# A nanobody against a Paenibacillus DUF4262 protein

A helix-borne serine stood out on the target, a DUF4262 domain-containing protein from Paenibacillus. CDR1 and CDR2 of the starting nanobody both hydrogen-bonded to it, while CDR3 lay against a largely nonpolar patch nearby. All structures and binding effects described here were computed, and none was tested by experiment.

Target sequence: MQNRLKQVQEFKEKCIQKYGFYVDLAPSEGKDQCNYHTHGVLESFGHLDLQIVFPIDPKIAGALFHSVVDEIRKGQVFQAGVEYFGMVADPNMPMIFKEVWETDRKVLRMLIPDRKGIVPGKQGCDPVFDVQWRE

Starting nanobody: QVQLAESGGGLVQPGGSLRLSCSASGGFRFIYTVGWYRQAPGKQRELVASIEIYGDGETNYADSVKGRFTISRDNVEKRVYLEMNNLKPEDTAVYYCNAKSMYNDYWGQGTQVTVSS

Co-folded model of the target and the binder:
């Protein structure tokens, strides 16, 4: 048990050194959705840390976070309510962001579009995806 | 749509080597796993090797190719390679690049590898 905690902490430190951030899966009592957070994006790049509240594989969440942070490193500042293209593998599918408060900090939630390219919060979004708009 | 381009196939003698290359439109952005699959005549397509694009870059290999094949990624060239050494006749197949994203799997057109004397 102690060796796992030490290995986890060392991995987080390594990620900060290599990428400027790490990803954590927060506990989600009573929820059936994952809650992924970045840590370090604010300190490393001056941009809000990011969140995904969608039940996806950690590898997929990681790919999304790393790809978005790559754009942040290039100078992109993501703003809530604005549609951004090229943020998923299909360059014609939009992504939108929502500011939310999590525990003791503000983060920018990445709202993953449905398979038709309709973002959560817009009319016609698949209900499975649209729940990401939740408080 | 992500489009994959494969290269490096060909005819080689047993014991020889080939290096396959795969590139993607958009340079594998938002792709989380890239793999090489192969299909021999009359057989089902099987995984040969895969690599995680982000994180620790974890690799996986089919037992039949362990120690002979190496999958790798070149971040500068934005390509994924399959280096195939000590090739055997049973490695003869069409080799396909596969890229996995959140919504879809993407497949290349395939490149023929033939190992024959």
């Amino acid at each position: 048990m102690q060796n796992r905690l030490k290995q986890v902490q060392e991995f987080k430190e390594k990620c900060i050194q290599k990428y400027g951030f790490y990803v954590d899966l927060a506990p989600s009592e009573g929820k059936d959705q994952c809650n992924y957070h970045t840590h370090g994006v604010l300190e490393s790049f001056g941009h809000l840390d990011l969140q995904i509240v969608f039940p996806i594989d950690p590898k997929i969440a990681g790919a999304l976070f790393h790809s978005v942070v790559d754009e942040i490193r290039k100078g992109q500042v993501f703003q809530a309510g604005v549609e951004y293209f090229g943020m998923v593998a299909d360059p014609n599918m939009p992504m939108i962001f929502k500011e939310v408060w999590e525990t003791d900090r503000k983060v920018l939630r990445m709202l993953i579009p449905d398979r038709k390219g309709i973002v959560p919060g817009k009319q016609g979004c698949d209900p499975v995806f649209d729940v990401q708009w939740r408080e | 749509q992500v489009q994959l381009a494969e290269s490096g196939g060909g005819l080689v003698q047993p014991g020889g080597s080939l290096r396959l290359s795969c590139s993607a439109s958009g340079g594998f952005r938002f792709i989380y796993t890239v793999g090489w699959y192969r299909q021999a005549p009359g057989k089902q397509r099987e995984l040969v090797a895969s690599i995680e694009i982000y994180g620790d870059g974890e690799t996986n290999y089919a037992d039949s190719v362990k120690g002979r094949f190496t999958i790798s990624r070149d971040n500068v060239e934005k390509r994924v390679y399959l280096e195939m050494n000590n090739l055997k006749p049973e490695d003869t197949a069409v080799y396909y690049c596969n890229a996995k994203s959140m919504y879809n799997d993407y497949w290349g057109q395939g490149t023929q590898v033939t190992v024959s004397s």

Numbering runs sequentially along each chain, with no antibody scheme, and every swap was made in the binder.

## The loops around the target's S67 helix

The first mutant was R29S, in CDR1. The arginine had formed a salt bridge with target E71 and a hydrogen bond to the backbone of target G86. Predicted binding went down, and the starting design remained the running best. The mutant had no reliable pose, probably because a short, neutral serine could not replace those polar links.

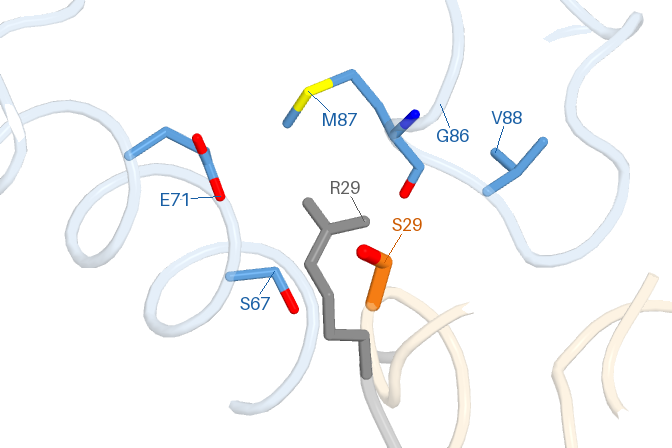
R29S near target S67, E71 and G86, with the old side chain gray, the new one orange and target residues blue. Here and below, any dashes link polar atoms that lie close in one sampled model; the description keeps to bonds found in a majority of the models.

R29H+F30Q+E52G+D56Y changed that arginine again. Binder F30 had rested on target L64, S67, M87, V88 and A89, its backbone bonded to S67; E52 had paired with target K59, and D56 had grazed target F11. Scoring placed the mutant far below the running best. Its position on the target was uncertain. Lost charge pairs and a polar group on nonpolar surface were both plausible causes.

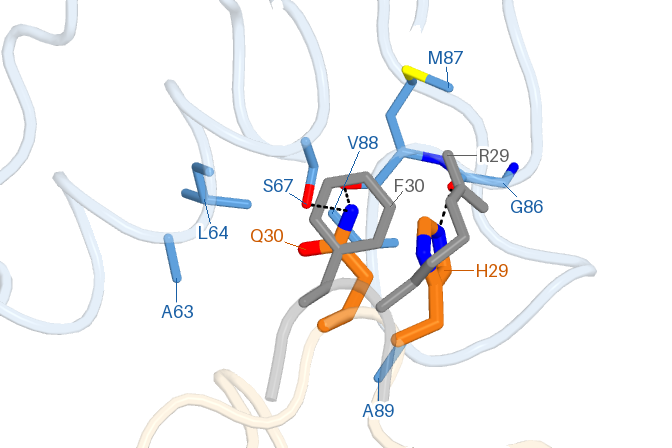
F30Q and R29H beside target L64, S67 and G86 through A89.

Y32A+Y54W+D56T+Y103L spanned all the CDRs. Besides D56, it replaced Y32, which lay on target K59 and I60, and Y54, which lay on target A63 and H66 and hydrogen-bonded to S67. Binder Y103 had nestled among target V88, M93, P113, R115 and F129, with hydrogen bonds to P113 and R115. This variant was predicted to be much the weaker binder. No dependable pose emerged, and the blame could not be divided among the swaps.

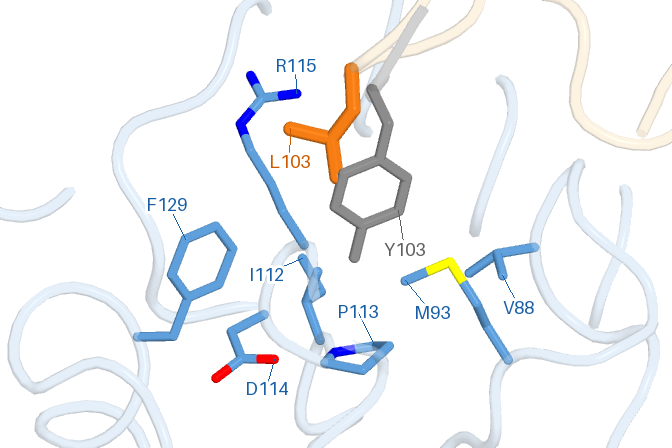
Y103L, overlaid on the earlier pose, among target V88, M93, P113, R115 and F129.

F30L+E52D+G55I+Y103F altered the ring on target L64, the partner of target K59 and the tyrosine beside target P113, along with G55, whose backbone bonded to target Y19. Expected binding fell steeply. The complex could not be modelled with confidence. Even conservative swaps may have cost something, since aspartate has less reach than glutamate and phenylalanine lacks tyrosine's hydroxyl.

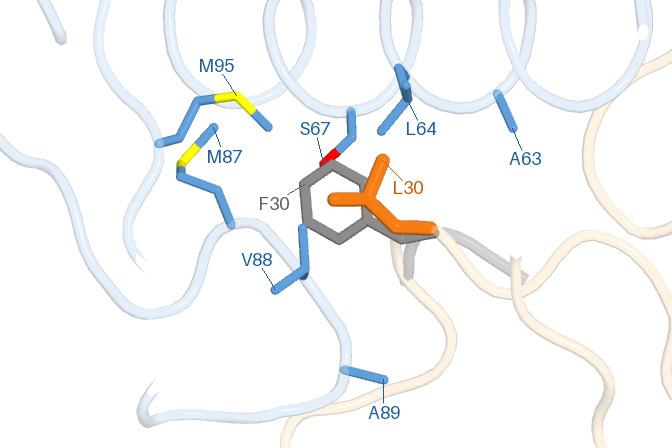
F30L against target L64, S67, M87, V88 and A89.

Y32S replaced only the CDR1 tyrosine lying on target K59 and I60. The prediction put it above the running best, and it was carried forward. Serine kept both contacts, and binder M102 gained packing on target I56. The ring was apparently unnecessary, and its removal may have let CDR3 settle closer.

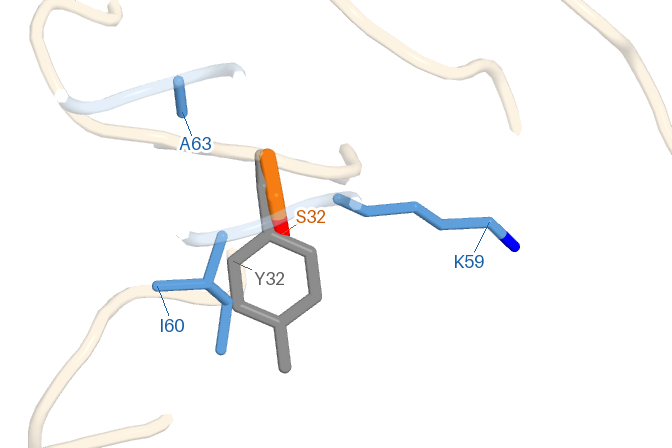
Y32S beside target K59, I60 and A63.

## CDR2, CDR3 and their neighbors

Y103K put lysine in place of the CDR3 ring, which now touched target I112 as well as its earlier partners. Built from the running best, the variant was computed to bind far more weakly. It found no convincing pose, suggesting that a flexible, charged chain was a poor substitute for a ring between target M93 and F129.

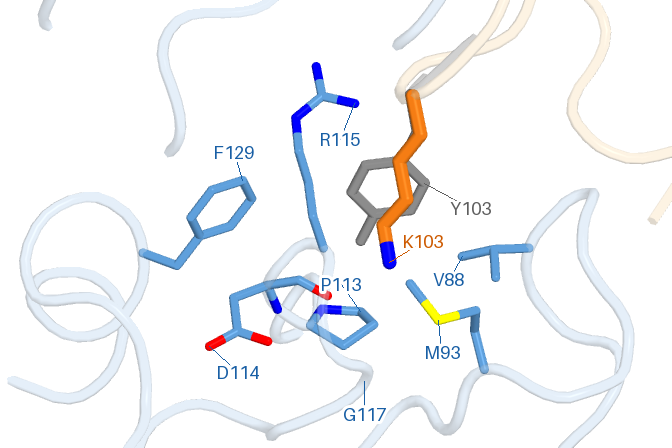
Y103K, overlaid on the earlier pose, near target M93, P113, R115 and F129.

Y54E exchanged the CDR2 tyrosine that covered target A63 and H66 and bonded to S67. Modelled binding dropped sharply. The binder's placement became unreliable, perhaps because glutamate offered neither the flat surface nor the hydroxyl that suited this helix.

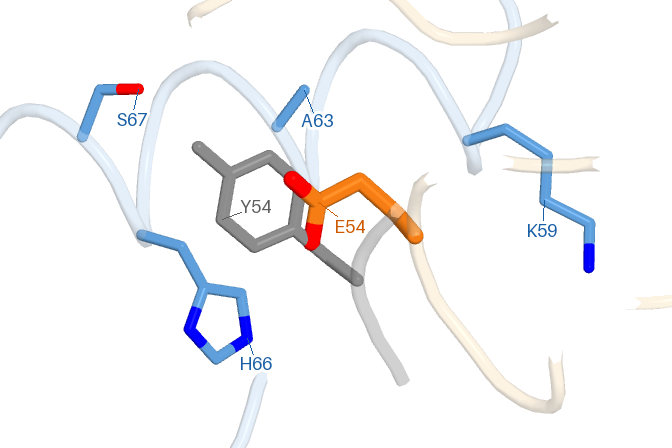
Y54E next to target A63, H66 and S67.

Next came S32A+D56Q+S101K+M102L. In the running best, S32 touched target K59 and I60, D56 formed a salt bridge with target K14, S101 skimmed target I60 and A89, and M102 lay against target F54, I56, I60 and I112. Scoring placed the mutant higher, and it became the running best.

A32 kept the serine's contacts, while Q56 met target F11, K101 met target A89, and L102 sat on target I60 and V88. Binder E52 lost its salt bridge, V2 left target A89, and Y103 stopped packing against target P113. A better nonpolar fit may have outweighed those losses, though no single swap could be credited.

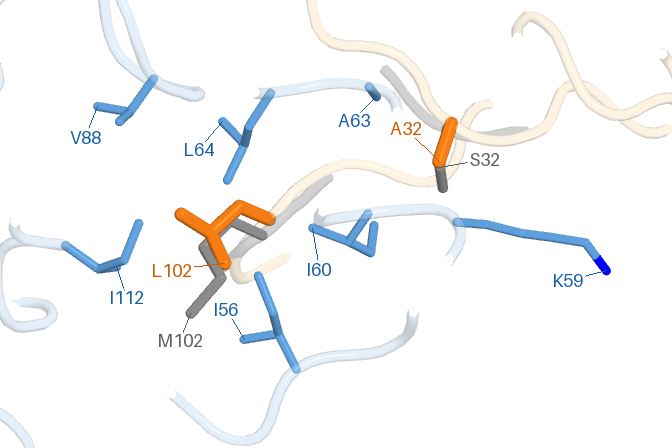
M102L and S32A around target K59, I60, V88 and I112.

F30V+I31L+L102I+Y103S changed F30, then on target L64, S67 and M87, and I31, which brushed target A63. It also changed L102, on target I60 and V88, and Y103, on target M93, R115 and F129. The variant was predicted to be by far the weaker binder. No trustworthy pose remained, and losing both rings seemed a likelier cause than exchanging leucine and isoleucine.

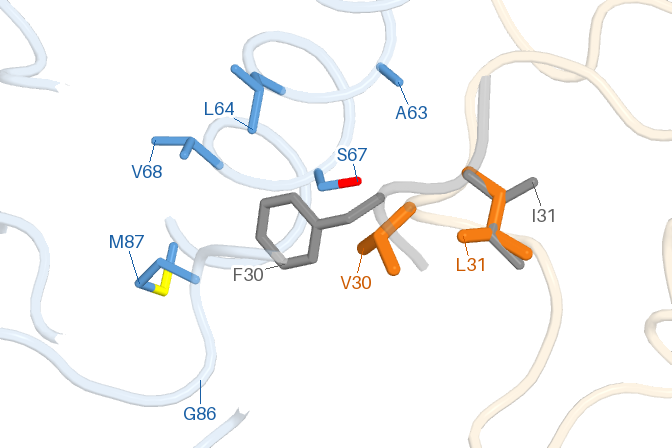
F30V and I31L, overlaid on the earlier pose, near target A63, L64, S67 and M87.

Y106L replaced a tyrosine at the end of CDR3 that only just reached target A89. Predicted binding went up, and the swap joined the running best. Leucine made no lasting target contact, but binder E52 regained its salt bridge with target K59, and Y103 its packing on target P113. The benefit was presumably indirect, through the seating of the loop.

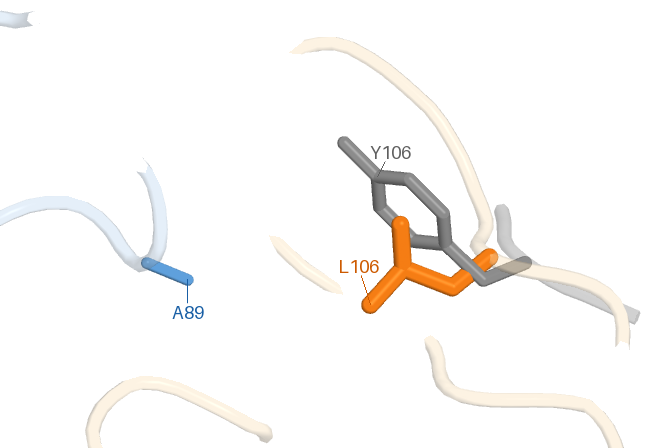
Y106L near target A89.

Y54K returned to the tyrosine on target A63, H66 and S67. The calculation ranked it far below the running best. Lysine still lay on A63 and H66 and paired with target D70, and binder E58 paired with target K59. However, the hydrogen bond to S67 disappeared, binder A32 left K59, and binder E77 approached the like-charged D70. The new salt bridges apparently could not make up for the tyrosine's fit.

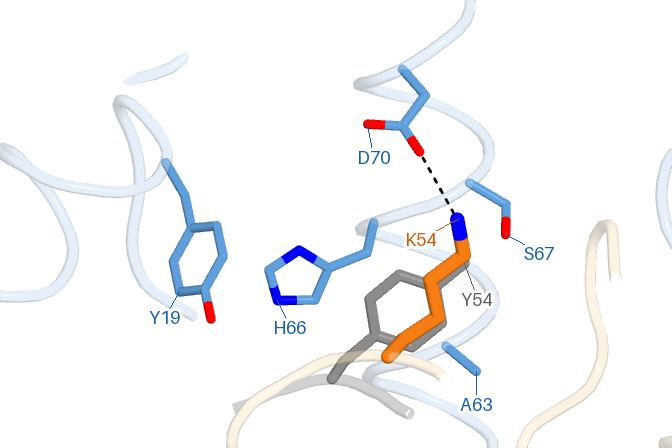
Y54K among target A63, H66, S67 and D70.

T33D+G55M+K101V+Y103R altered T33, at the fringe of target K59; G55, whose backbone now bonded to target K18 and Y19; K101, on target A89; and Y103, in its patch around target M93. This variant was expected to bind much more weakly than the running best. D33 gained a salt bridge to K59 and V101 held on to A89, but M55 lost the backbone bonds and L102 left target V88. R103 bonded to the backbone of target P113 and D114 without the ring's packing. The losses at binder positions 55 and 103 were the likeliest causes.

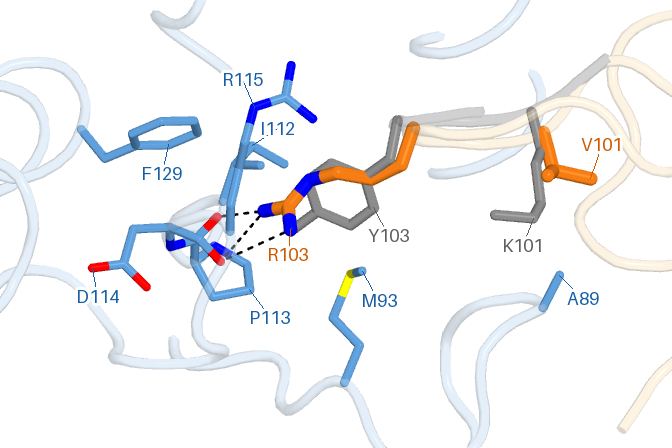
Y103R and K101V with target A89, M93, P113, D114 and F129.

R29L+Y54T+Q56E+K101G replaced the binder's partners for target E71 and G86, for A63, H66 and S67, for F11, and for A89, respectively. Computed binding went down a long way. No clear pose was found, consistent with the earlier single swaps at binder positions 29 and 54, though the other changes may have contributed.

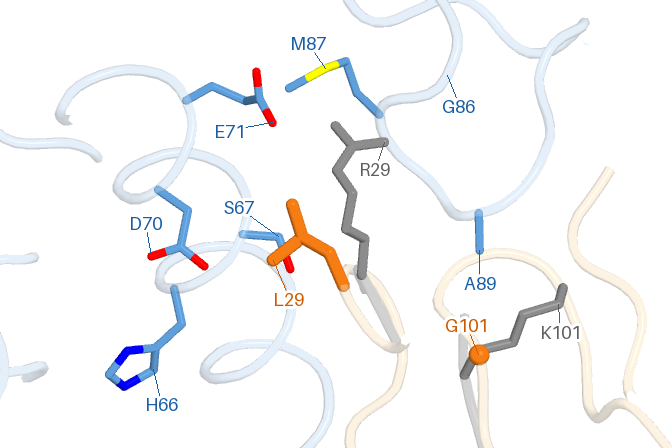
R29L and K101G, overlaid on the earlier pose, near target E71, G86 and A89.

## CDR1 and CDR3 around target I60 and A89

N104G removed a CDR3 side chain that had no persistent contact with the target. Scoring placed it about level with the running best, which was kept. Glycine likewise stayed clear of the target. Binder Y103 gained target D114 but lost I112 and its backbone bond to R115, and F30 lost target G86, with little apparent net effect.

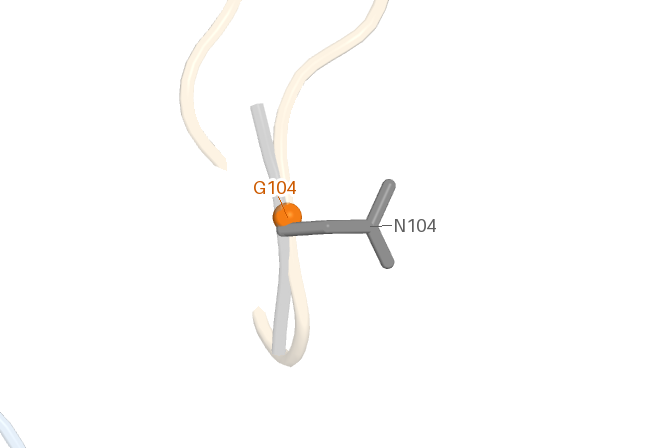
N104G in the binder, with no target residue close enough to draw.

I31L reshaped the CDR1 residue that lightly touched target A63. The variant was predicted to be neither clearly stronger nor weaker, and it was not adopted. Leucine made the same glancing contact, while binder Y103 lost packing on target P113. So marginal a position probably had little preference between isomers.

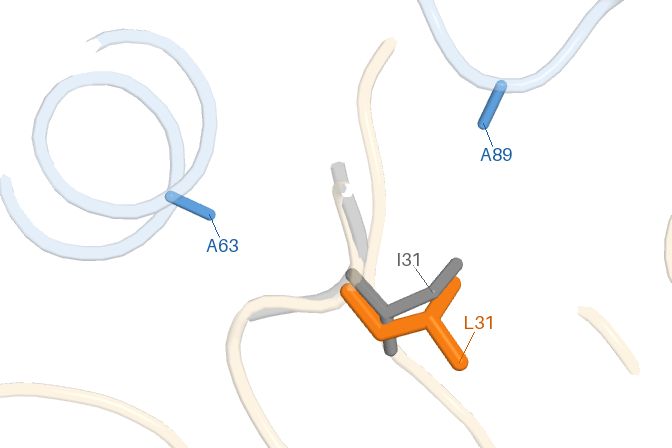
I31L near target A63 and A89.

A32Y restored the original tyrosine where alanine sat against target K59 and I60. Predicted binding fell heavily. The mutant had no well-defined pose, which fitted a preference for a small residue here. The starting design had accommodated this ring, so the intervening swaps may have left it less room.

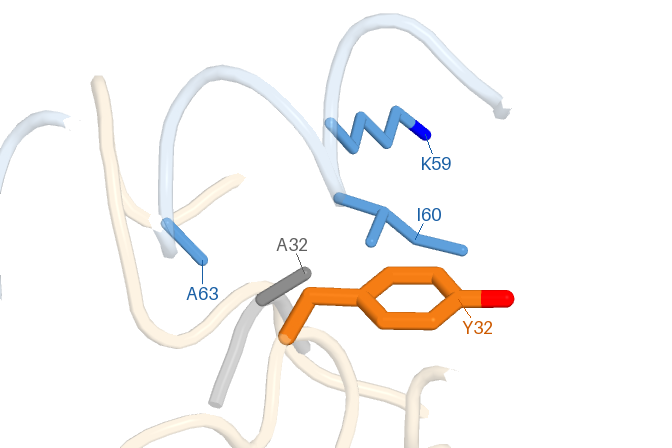
A32Y beside target K59, I60 and A63.

K101G removed the CDR3 side chain resting on target A89. The prediction placed it far below the running best. Glycine merely grazed target I60, binder F30 lost target G86 and A89, and E52 lost its packing on target K59. Changes so widely spread suggested that a looser CDR3 had unsettled the neighboring loops.

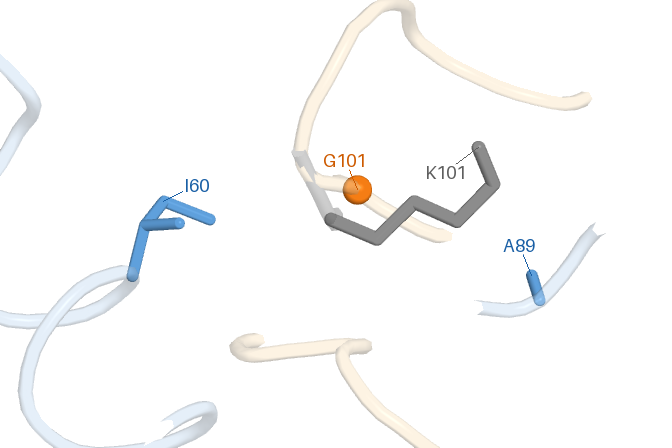
K101G near target I60 and A89.

## The whole interface

The best design overall was Y32A+D56Q+S101K+M102L+Y106L relative to the start. It was predicted to bind far better than the starting nanobody, with a confidently modelled interface.

Final sequence: QVQLAESGGGLVQPGGSLRLSCSASGGFRFIATVGWYRQAPGKQRELVASIEIYGQGETNYADSVKGRFTISRDNVEKRVYLEMNNLKPEDTAVYYCNAKKLYNDLWGQGTQVTVSS

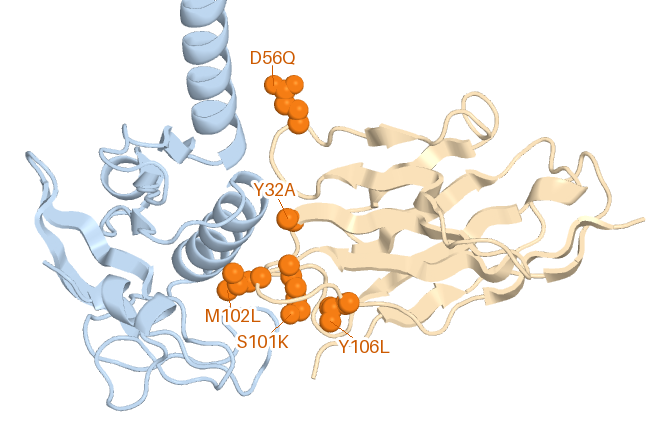
The final complex, with the target pale blue, the binder pale orange and side chains that differ from the start as orange spheres.

The predictions favored a binder anchored by tyrosine 54 on target A63, H66 and S67, tyrosine 103 in the patch around target M93, P113 and F129, and arginine 29 reaching target E71. Phenylalanine 30 on the nonpolar surface by target L64, glutamate 52 at target K59 and glycine 55 at target K18 and Y19 also appeared worth keeping, although they were changed only alongside other swaps.

Around those anchors, the models preferred a small residue, alanine or serine, at binder position 32, and leucine over tyrosine at 106. Glutamine 56, lysine 101 and leucine 102 were favored as part of a group, while 31 and 104 each tolerated the one substitution tried. The predictions argued against a bulky ring at 32, glycine at 101, and trading either anchoring tyrosine for a charged side chain, even one that made new polar contacts.